# A nanobody against a Clostridiaceae TIGR02646 family protein

A loop lysine, with a long hydrocarbon stem and a positively charged tip, stands out at this binding site on a TIGR02646 family protein from Clostridiaceae. The site also takes in a helical surface of mixed nonpolar and acidic residues. The binder is a 119-residue nanobody. All structures and binding effects here are computed, not measured.

Target sequence: MLKINKEQEPNFLLEYKKKYTPKSWTDYDKDNIRNKIKENILIEQEEYCPYCEKRIYDNNDGHIEHIMPRDKYPNKFQNYDNLLVSCNQKNSCGMYKKNKYDDDFINPVIDNPGDYFSYNIANGEIVPKSNDENSNKYIRASYTISILNLNCYELKEARKALIDILEVYRENYDEYDEYLQFFLDDGHNFPSLIKLYMQL

Starting nanobody: EVQLVESGGGVVQPGGSLRLSCAASGSGVTFPDMYWYRQAAGIERELIATILRGGLKLYVDSVKGRFTISRDNSENTMYLQMNSLRAEDTGLYYCAAFGQTSPTFFVYWGQGTLVTVSS

Predicted structure:
């Protein structure tokens, strides 16, 4: 999972709120507003899904996600700090999470996901960084992995494919760090996994 | 529907050459990264060569200087030119590709093509 550094609410959103006085998310249906919000948020996220770290190349491959779901937090339906763009993967991320939420959820706007997650390089699993199953960090990481389904078959296989490539570099090439930087500069999927390899 | 189809496997003597092909097909999907894996009998499948977006090529040491990965102008067909073949190169050769423009993450696998280097 990736940390999102939210910027100030954009002026076009403030103006939309003044002009139309929305009462629910269904009122976000004028002036192409959802696409404007999505474009602005994708820039903040460096074009990544913050949940699974898939690169989102086309705005149609992502959707606006309410971190705290509208069913449980109806007063937060238009709070900019509660909005992100998730990928459209049906078996993971926002499409899998839907309206599931509790205080154990690791919120990528508020929390630092790098403190909670690591990877099992043998099989491509995302795992809790803590090894203490009774710790708050372990419990929160495990809950978040579960409700986002971050170890679905598709994600494990994609991360394992990247691990295989990174191991070829590490085992067979002397200038390993330069190759890792190439992946990051190219905007490859799973930047936190690549950065784990940079830390050896 | 996405398919990867390998061809070019066969029986060859040591020191010989073979050229493998992998044709990727599927509407609305591109394959920026493509891979060759090899599986010898009784061993887990291993990555041996990659061609990445931007044309970056990677090889394991056991094939460097003997094998060359390349891709056609459409970037949907990948090749593995195998020269100076050795008995230890015998195995099933799989292509794999990562679909980037799919609405979902998929690593796609071919069925494999057999290479036998008989001494």
């Amino acid at each position: 999972m990736l940390k999102i550094n939210k910027e100030q609410e954009p002026n076009f959103l403030l103006e939309y709120k003044k002009k139309y006085t929305p009462k629910s998310w269904t009122d976000y249906d004028k002036d192409n507003i959802r696409n404007k919000i999505k474009e602005n948020i994708l820039i903040e996220q460096e074009e990544y899904c913050p949940y699974c770290e898939k690169r989102i190349y086309d705005n149609n491959d992502g959707h606006i996600e309410h971190i705290m779901p509208r069913d449980k937090y109806p007063n937060k339906f238009q709070n900019y700090d509660n909005l992100l763009v998730s990928c459209n993967q049906k078996n993971s991320c926002g499409m899998y999470k839907k309206n599931k939420y509790d205080d154990d959820f690791i919120n990528p706007v508020i929390d630092n996901p790098g403190d909670y997650f690591s990877y099992n390089i043998a099989n491509g699993e995302i795992v809790p960084k803590s090894n203490d199953e009774n710790s708050n960090k372990y419990i929160r990481a495990s809950y978040t992995i579960s409700i986002l389904n971050l170890n679905c078959y598709e994600l494990k296989e994609a991360r394992k494919a990247l691990i295989d490539i990174l191991e070829v570099y590490r085992e067979n090439y002397d200038e390993y760090d330069e190759y890792l930087q190439f992946f990051l500069d190219d905007g490859h999927n799973f930047p936190s996994l690549i950065k784990l390899y940079m830390q050896l | 529907e996405v398919q990867l189809v390998e061809s070019g496997g066969g029986v060859v003597q040591p020191g010989g050459s073979l050229r493998l092909s992998c044709a990727a097909s599927g509407s609305g999907v591109t394959f920026p990264d493509m891979y060759w894996y090899r599986q010898a009998a009784g061993i887990e499948r291993e990555l041996i060569a990659t061609i990445l977006r931007g044309g970056l090529k990677l090889y394991v040491d056991s094939v460097k200087g003997r094998f060359t990965i390349s891709r056609d102008n459409s970037e949907n067909t990948m090749y593995l030119q195998m020269n100076s073949l050795r008995a230890e190169d015998t195995g099933l050769y799989y292509c794999a590709a990562f679909g980037q423009t799919s609405p979902t993450f998929f690593v796609y696998w071919g069925q494999g093509t057999l290479v036998t280097v008989s001494s």

Numbering is sequential along each chain and follows no antibody scheme. At the start, the binder's CDR3 loop meets that lysine, Lys54, while CDR2 and the framework cover the target from Asp164 to Tyr173. Each variant is made from and compared with the template, the best design so far.

## CDR3 and the far end of CDR2

Is binding predicted to be tighter or looser after Pro103Ser with Thr104Gln?

Result: Tighter, and this variant becomes the template. Pro103 only grazes the target's loops, whereas Ser103 forms a backbone-to-backbone hydrogen bond with target Lys90. Position 104 stays in light contact, and the backbone of binder Thr101 gains a bond to target Lys54. Removing proline may let the loop settle better, but neither edit is tested alone.

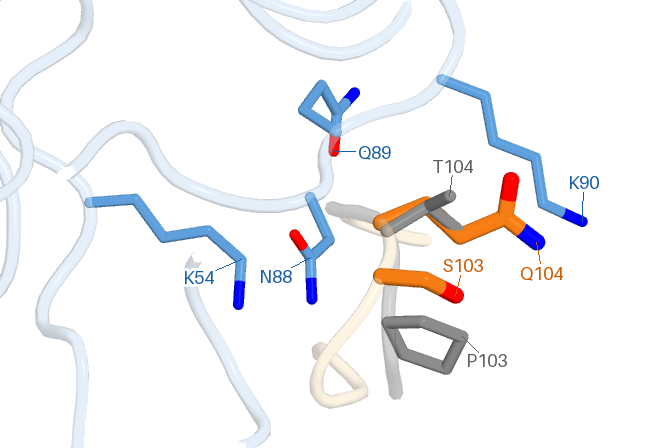
Pro103Ser and Thr104Gln, with old side chains in gray, new ones in orange, and target Lys54, Asn88, Gln89 and Lys90 in blue. These views use one predicted model apiece and draw its polar contacts as dashes; the text follows the consensus of the predictions, so the two can differ.

Is Leu58Ile with Phe105Gln expected to increase affinity?

Result: No; a decrease is expected, and the template stays. Ile58 keeps leucine's contacts with target Tyr169 and Tyr173 and adds Val168. Gln105 hydrogen-bonds to target Arg55 and Asn189 but gives up the ring's contacts with Leu155, Ala158 and Phe190. Polar bonds may be poor compensation for that nonpolar packing, though this variant cannot separate the edits.

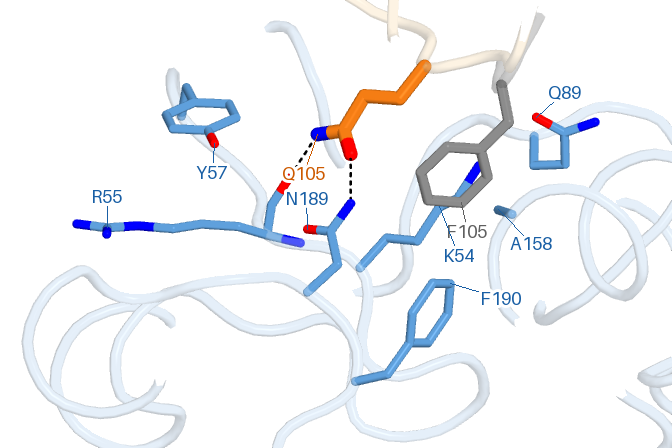
Phe105Gln among target residues including Lys54, Arg55, Ala158, Asn189 and Phe190.

Is modelled binding impaired by Tyr59Phe?

Result: No, it is preserved, and the template keeps tyrosine. Both residues bond to target Tyr173 through their backbone, so the binder's hydroxyl appears dispensable.

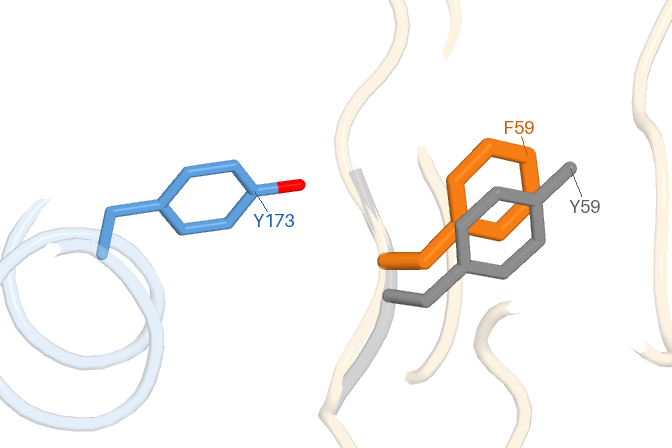
Tyr59Phe beside target Tyr173.

What would you expect from Tyr59Arg?

Result: Expect weaker binding, so the edit is dropped. The backbone bond to target Tyr173 survives, while the distant bond from binder Ser103 to target Lys90 disappears. An aromatic ring may help support CDR2, but the local contacts do not explain the decline.

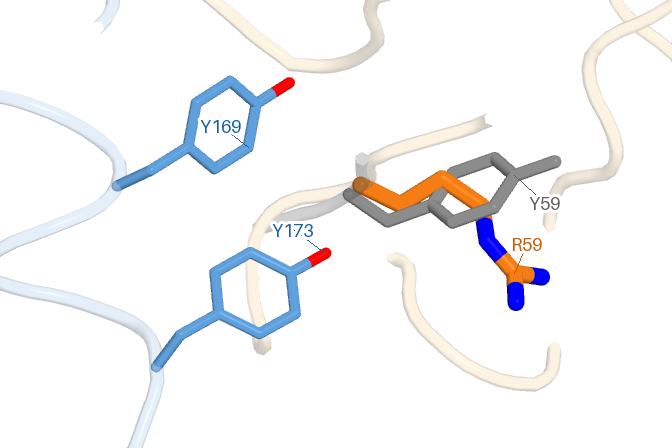
Tyr59Arg near target Tyr169 and Tyr173, with the old binder laid onto the new pose.

## Around the target's loops

Tighter or looser predicted binding after Gln100Trp?

Result: Neither, really, and the template is unchanged. Gln100 lies against target Lys54 and hydrogen-bonds to Asn189; tryptophan instead rests on His188 and Asn189, apparently an even trade. Binder Ser103 again loses its bond to target Lys90, which suggests that this bond is not essential.

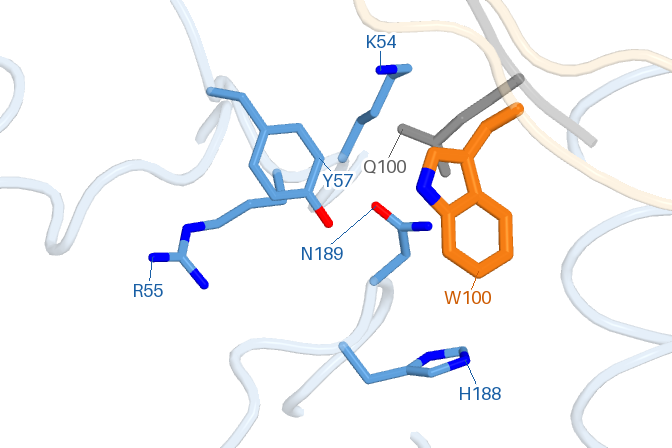
Gln100Trp with target Lys54, Arg55, Tyr57, His188 and Asn189.

Is Ser103Met expected to increase affinity?

Result: No; little change is expected, and serine stays. Methionine touches target Asn88, and its backbone pairs with Gln89 in place of Lys90. One backbone bond seems to serve about as well as the other.

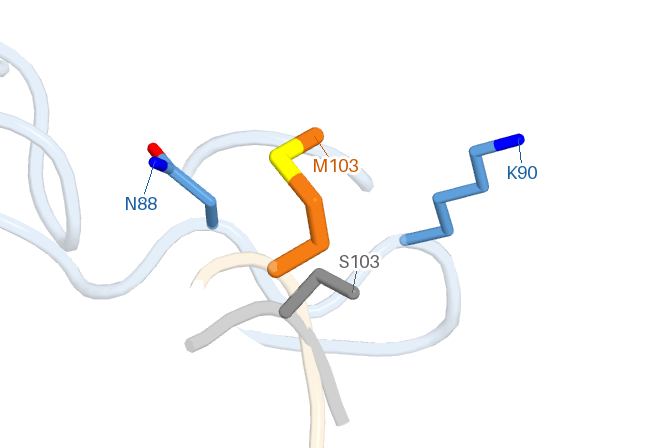
Ser103Met near target Asn88 and Lys90.

Is computed binding impaired by Ser103Asp?

Result: No, it is preserved, though the edit is not carried forward. A salt bridge to target Lys90 replaces the backbone bond. Pairing the charges may only just repay the lost bond and the cost of displacing water.

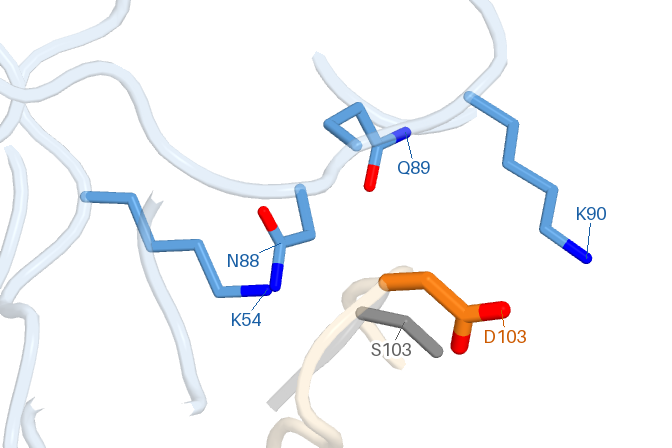
Ser103Asp with target Lys54, Asn88, Gln89 and Lys90.

What would you expect if Leu58Phe and Gln100Asp were applied together?

Result: Expect much weaker binding; neither edit is kept. Phe58 meets the same target tyrosines as leucine. Asp100 forms a salt bridge with target Lys54 but lacks glutamine's bond to Asn189, and binder Ser102 and Ser103 lose their contacts with target Asp61 and Lys90. Extra bulk at 58 or a disturbed CDR3 could be responsible.

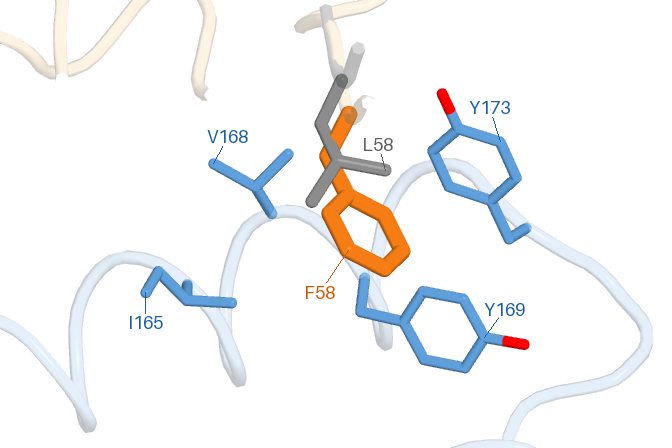
Leu58Phe with target Ile165, Val168, Tyr169 and Tyr173.

## CDR1 and its partners

Does Pro32Glu make predicted binding tighter or looser?

Result: Much tighter, and this variant becomes the template. Pro32 has no lasting contact with the target. Glu32 forms a salt bridge with target Lys54, hydrogen-bonds to Tyr57 and Asn189, and lies against Tyr57. Its carboxylate probably suits this spot because a positive charge and hydrogen-bond donors are within reach together. Binder Tyr35, Thr50 and Val60 also gain contacts along the target helix.

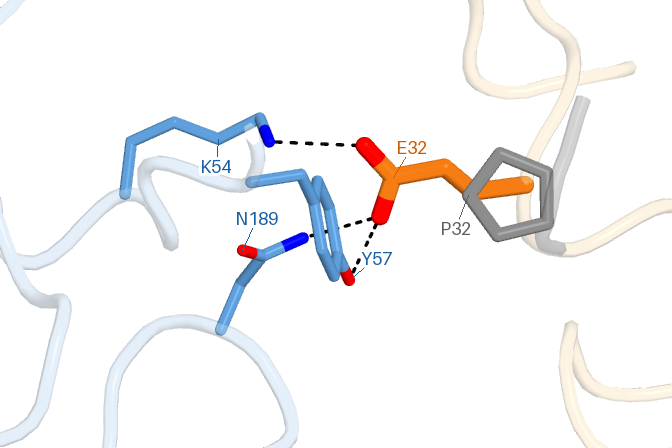
Pro32Glu with target Lys54, Tyr57 and Asn189, the old binder laid onto the new pose.

Is Asp33His with Gln104Met expected to increase affinity?

Result: No; a large decrease is expected, and both edits are dropped. His33 keeps a hydrogen bond to target His188 and adds contact with Ile165, while the backbone of Met104 bonds to target Gln89. However, binder Glu32 loses its salt bridge, and binder Tyr37 its bond to target Asp164. These indirect losses may outweigh the gains, with either edit a possible cause.

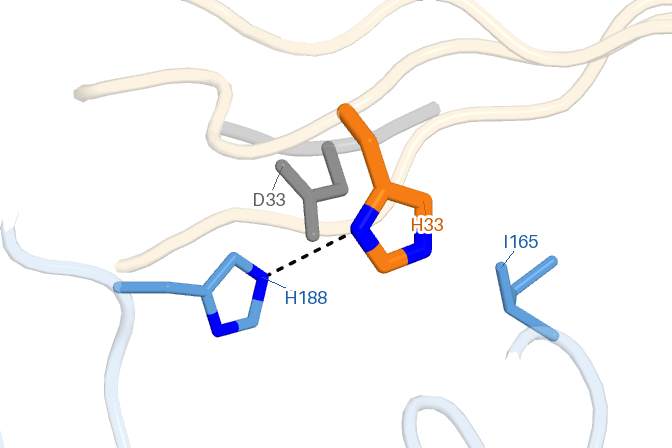
Asp33His near target Ile165 and His188.

## Along the helical surface

Is modelled binding impaired by Leu58Ile with Phe98Gln?

Result: Yes, severely, so the template stays. Ile58 keeps target Tyr169 but exchanges Tyr173 for Phe183. Phe98 rests against target Lys54 and Ala158, whereas Gln98 merely brushes the helix. Binder Glu32 also loses its salt bridge and its bond to target Asn189, so the ring may help organize that polar cluster.

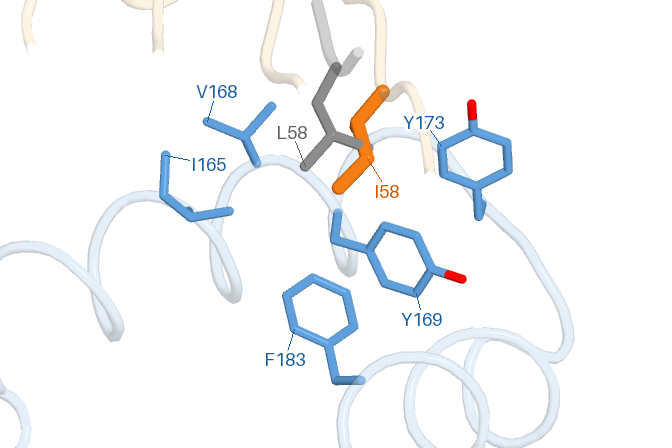
Leu58Ile with target Ile165, Val168, Tyr169, Tyr173 and Phe183.

What would you expect from Leu58Ile alone?

Result: Expect roughly unchanged binding; the template keeps leucine. Isoleucine retains both target tyrosines and adds Val168. This points to Phe98Gln as the damaging edit in the preceding variant. It also casts suspicion on Phe105Gln in the earlier pair, although the template differs there.

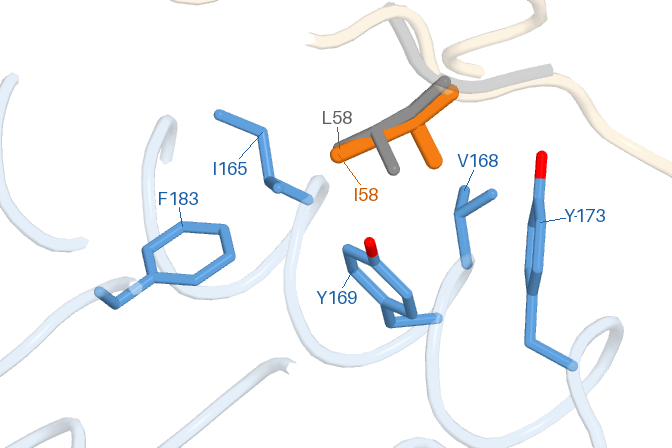
Leu58Ile alone, with target Ile165, Val168, Tyr169, Tyr173 and Phe183.

Tighter or looser computed binding after Tyr59Gln?

Result: Looser, and tyrosine stays. The backbone bond to target Tyr173 is lost and the binder shifts, breaking the salt bridge from Glu32 to target Lys54 and the bond from Tyr37 to target Asp164. With phenylalanine tolerated and both arginine and glutamine disfavored, an aromatic ring at 59 probably supports the binder's own shape.

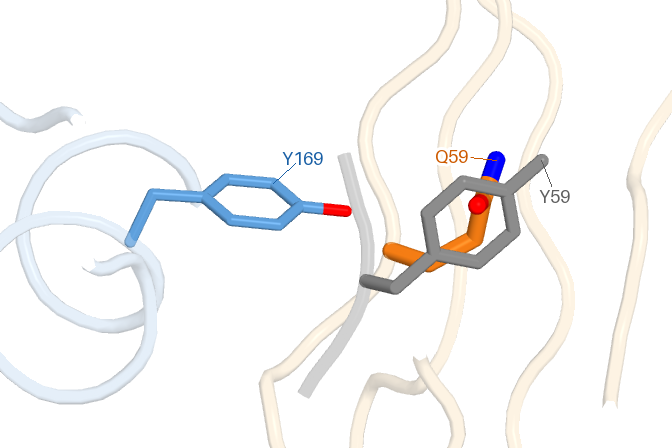
Tyr59Gln near target Tyr169, with the old binder laid onto the new pose.

## CDR3 between loops and helix

Is Phe105Trp expected to increase affinity?

Result: No; no real change is expected, and phenylalanine stays. Tryptophan keeps the contacts with target Lys54, Gln89 and Leu155, including the backbone bond to Gln89, but loses Cys52. Either aromatic ring seems to fit.

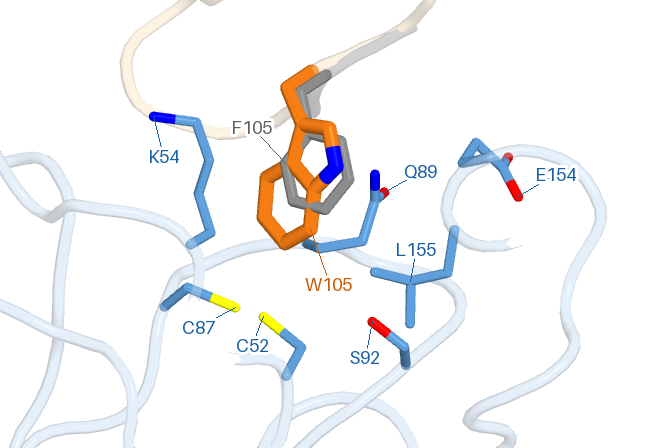
Phe105Trp among target residues including Cys52, Lys54, Gln89 and Leu155.

Is predicted binding impaired by Ser102Asn?

Result: No, it is preserved, and the template stands. Both residues bond to target Asn88 through the backbone, which may be why the side chain matters little.

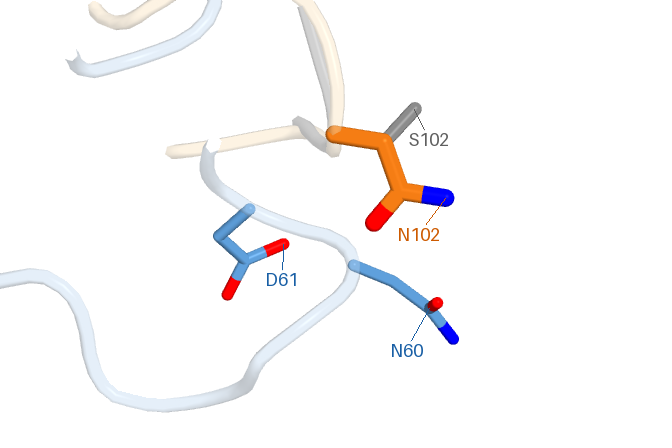
Ser102Asn near target Asn60 and Asp61.

What would you expect from Phe106Arg?

Result: Expect stronger binding, and the edit is kept. Both side chains lie against target Glu154. Binder Phe105 gains contact with target Cys87 and binder Trp109 bonds to target Glu157, while Ser102 loses its bond to target Asn88. A positive charge plausibly suits this acidic stretch, although Arg106 forms no salt bridge in the model.

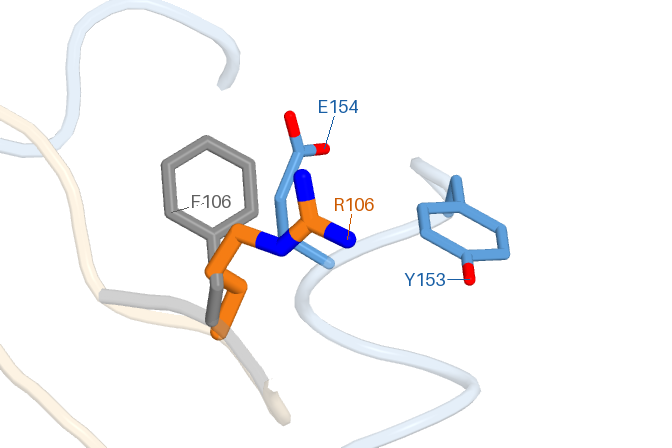
Phe106Arg beside target Tyr153 and Glu154.

## The whole interface

The best design carries Pro32Glu, Pro103Ser, Thr104Gln and Phe106Arg, and is predicted to bind far better than the start.

Its sequence: EVQLVESGGGVVQPGGSLRLSCAASGSGVTFEDMYWYRQAAGIERELIATILRGGLKLYVDSVKGRFTISRDNSENTMYLQMNSLRAEDTGLYYCAAFGQTSSQFRVYWGQGTLVTVSS

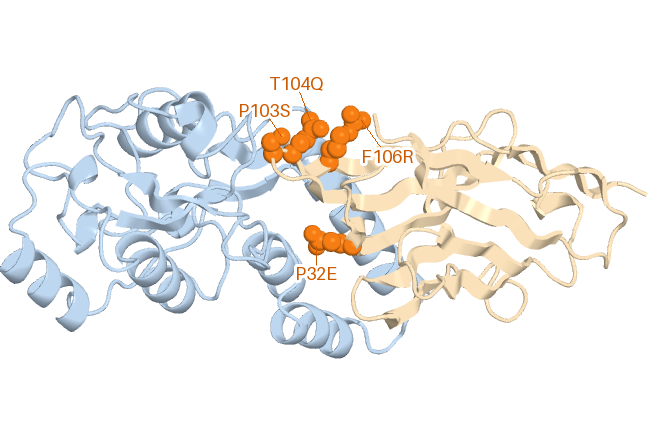
The final complex, with the target in pale blue, the binder in pale orange and side chains that differ from the start as orange spheres.

The predictions favor glutamate at binder position 32 above all, where it engages target Lys54, Tyr57 and Asn189. They also favor aromatic rings at 98 and 105 against that lysine, arginine at 106 beside target Glu154, and serine at 103 paired with glutamine at 104. On the helical surface, the binder's nonpolar Leu47, Leu52, Leu56 and Val60 supply packing and Tyr37 bonds to target Asp164, though no variant tests these positions. Position 58 accepts leucine or isoleucine, and 59 does best with an aromatic ring.

The predictions argue against nonaromatic polar residues at 59, probably at 98 and less certainly at 105. They also disfavor Leu58Phe with Gln100Asp, and Asp33His with Gln104Met. Positions 100, 102 and 103 tolerate some variety, but exchanging one contact for another there brings little predicted benefit. The favored binder satisfies the polar cluster around target Lys54 while keeping its packing along the helix.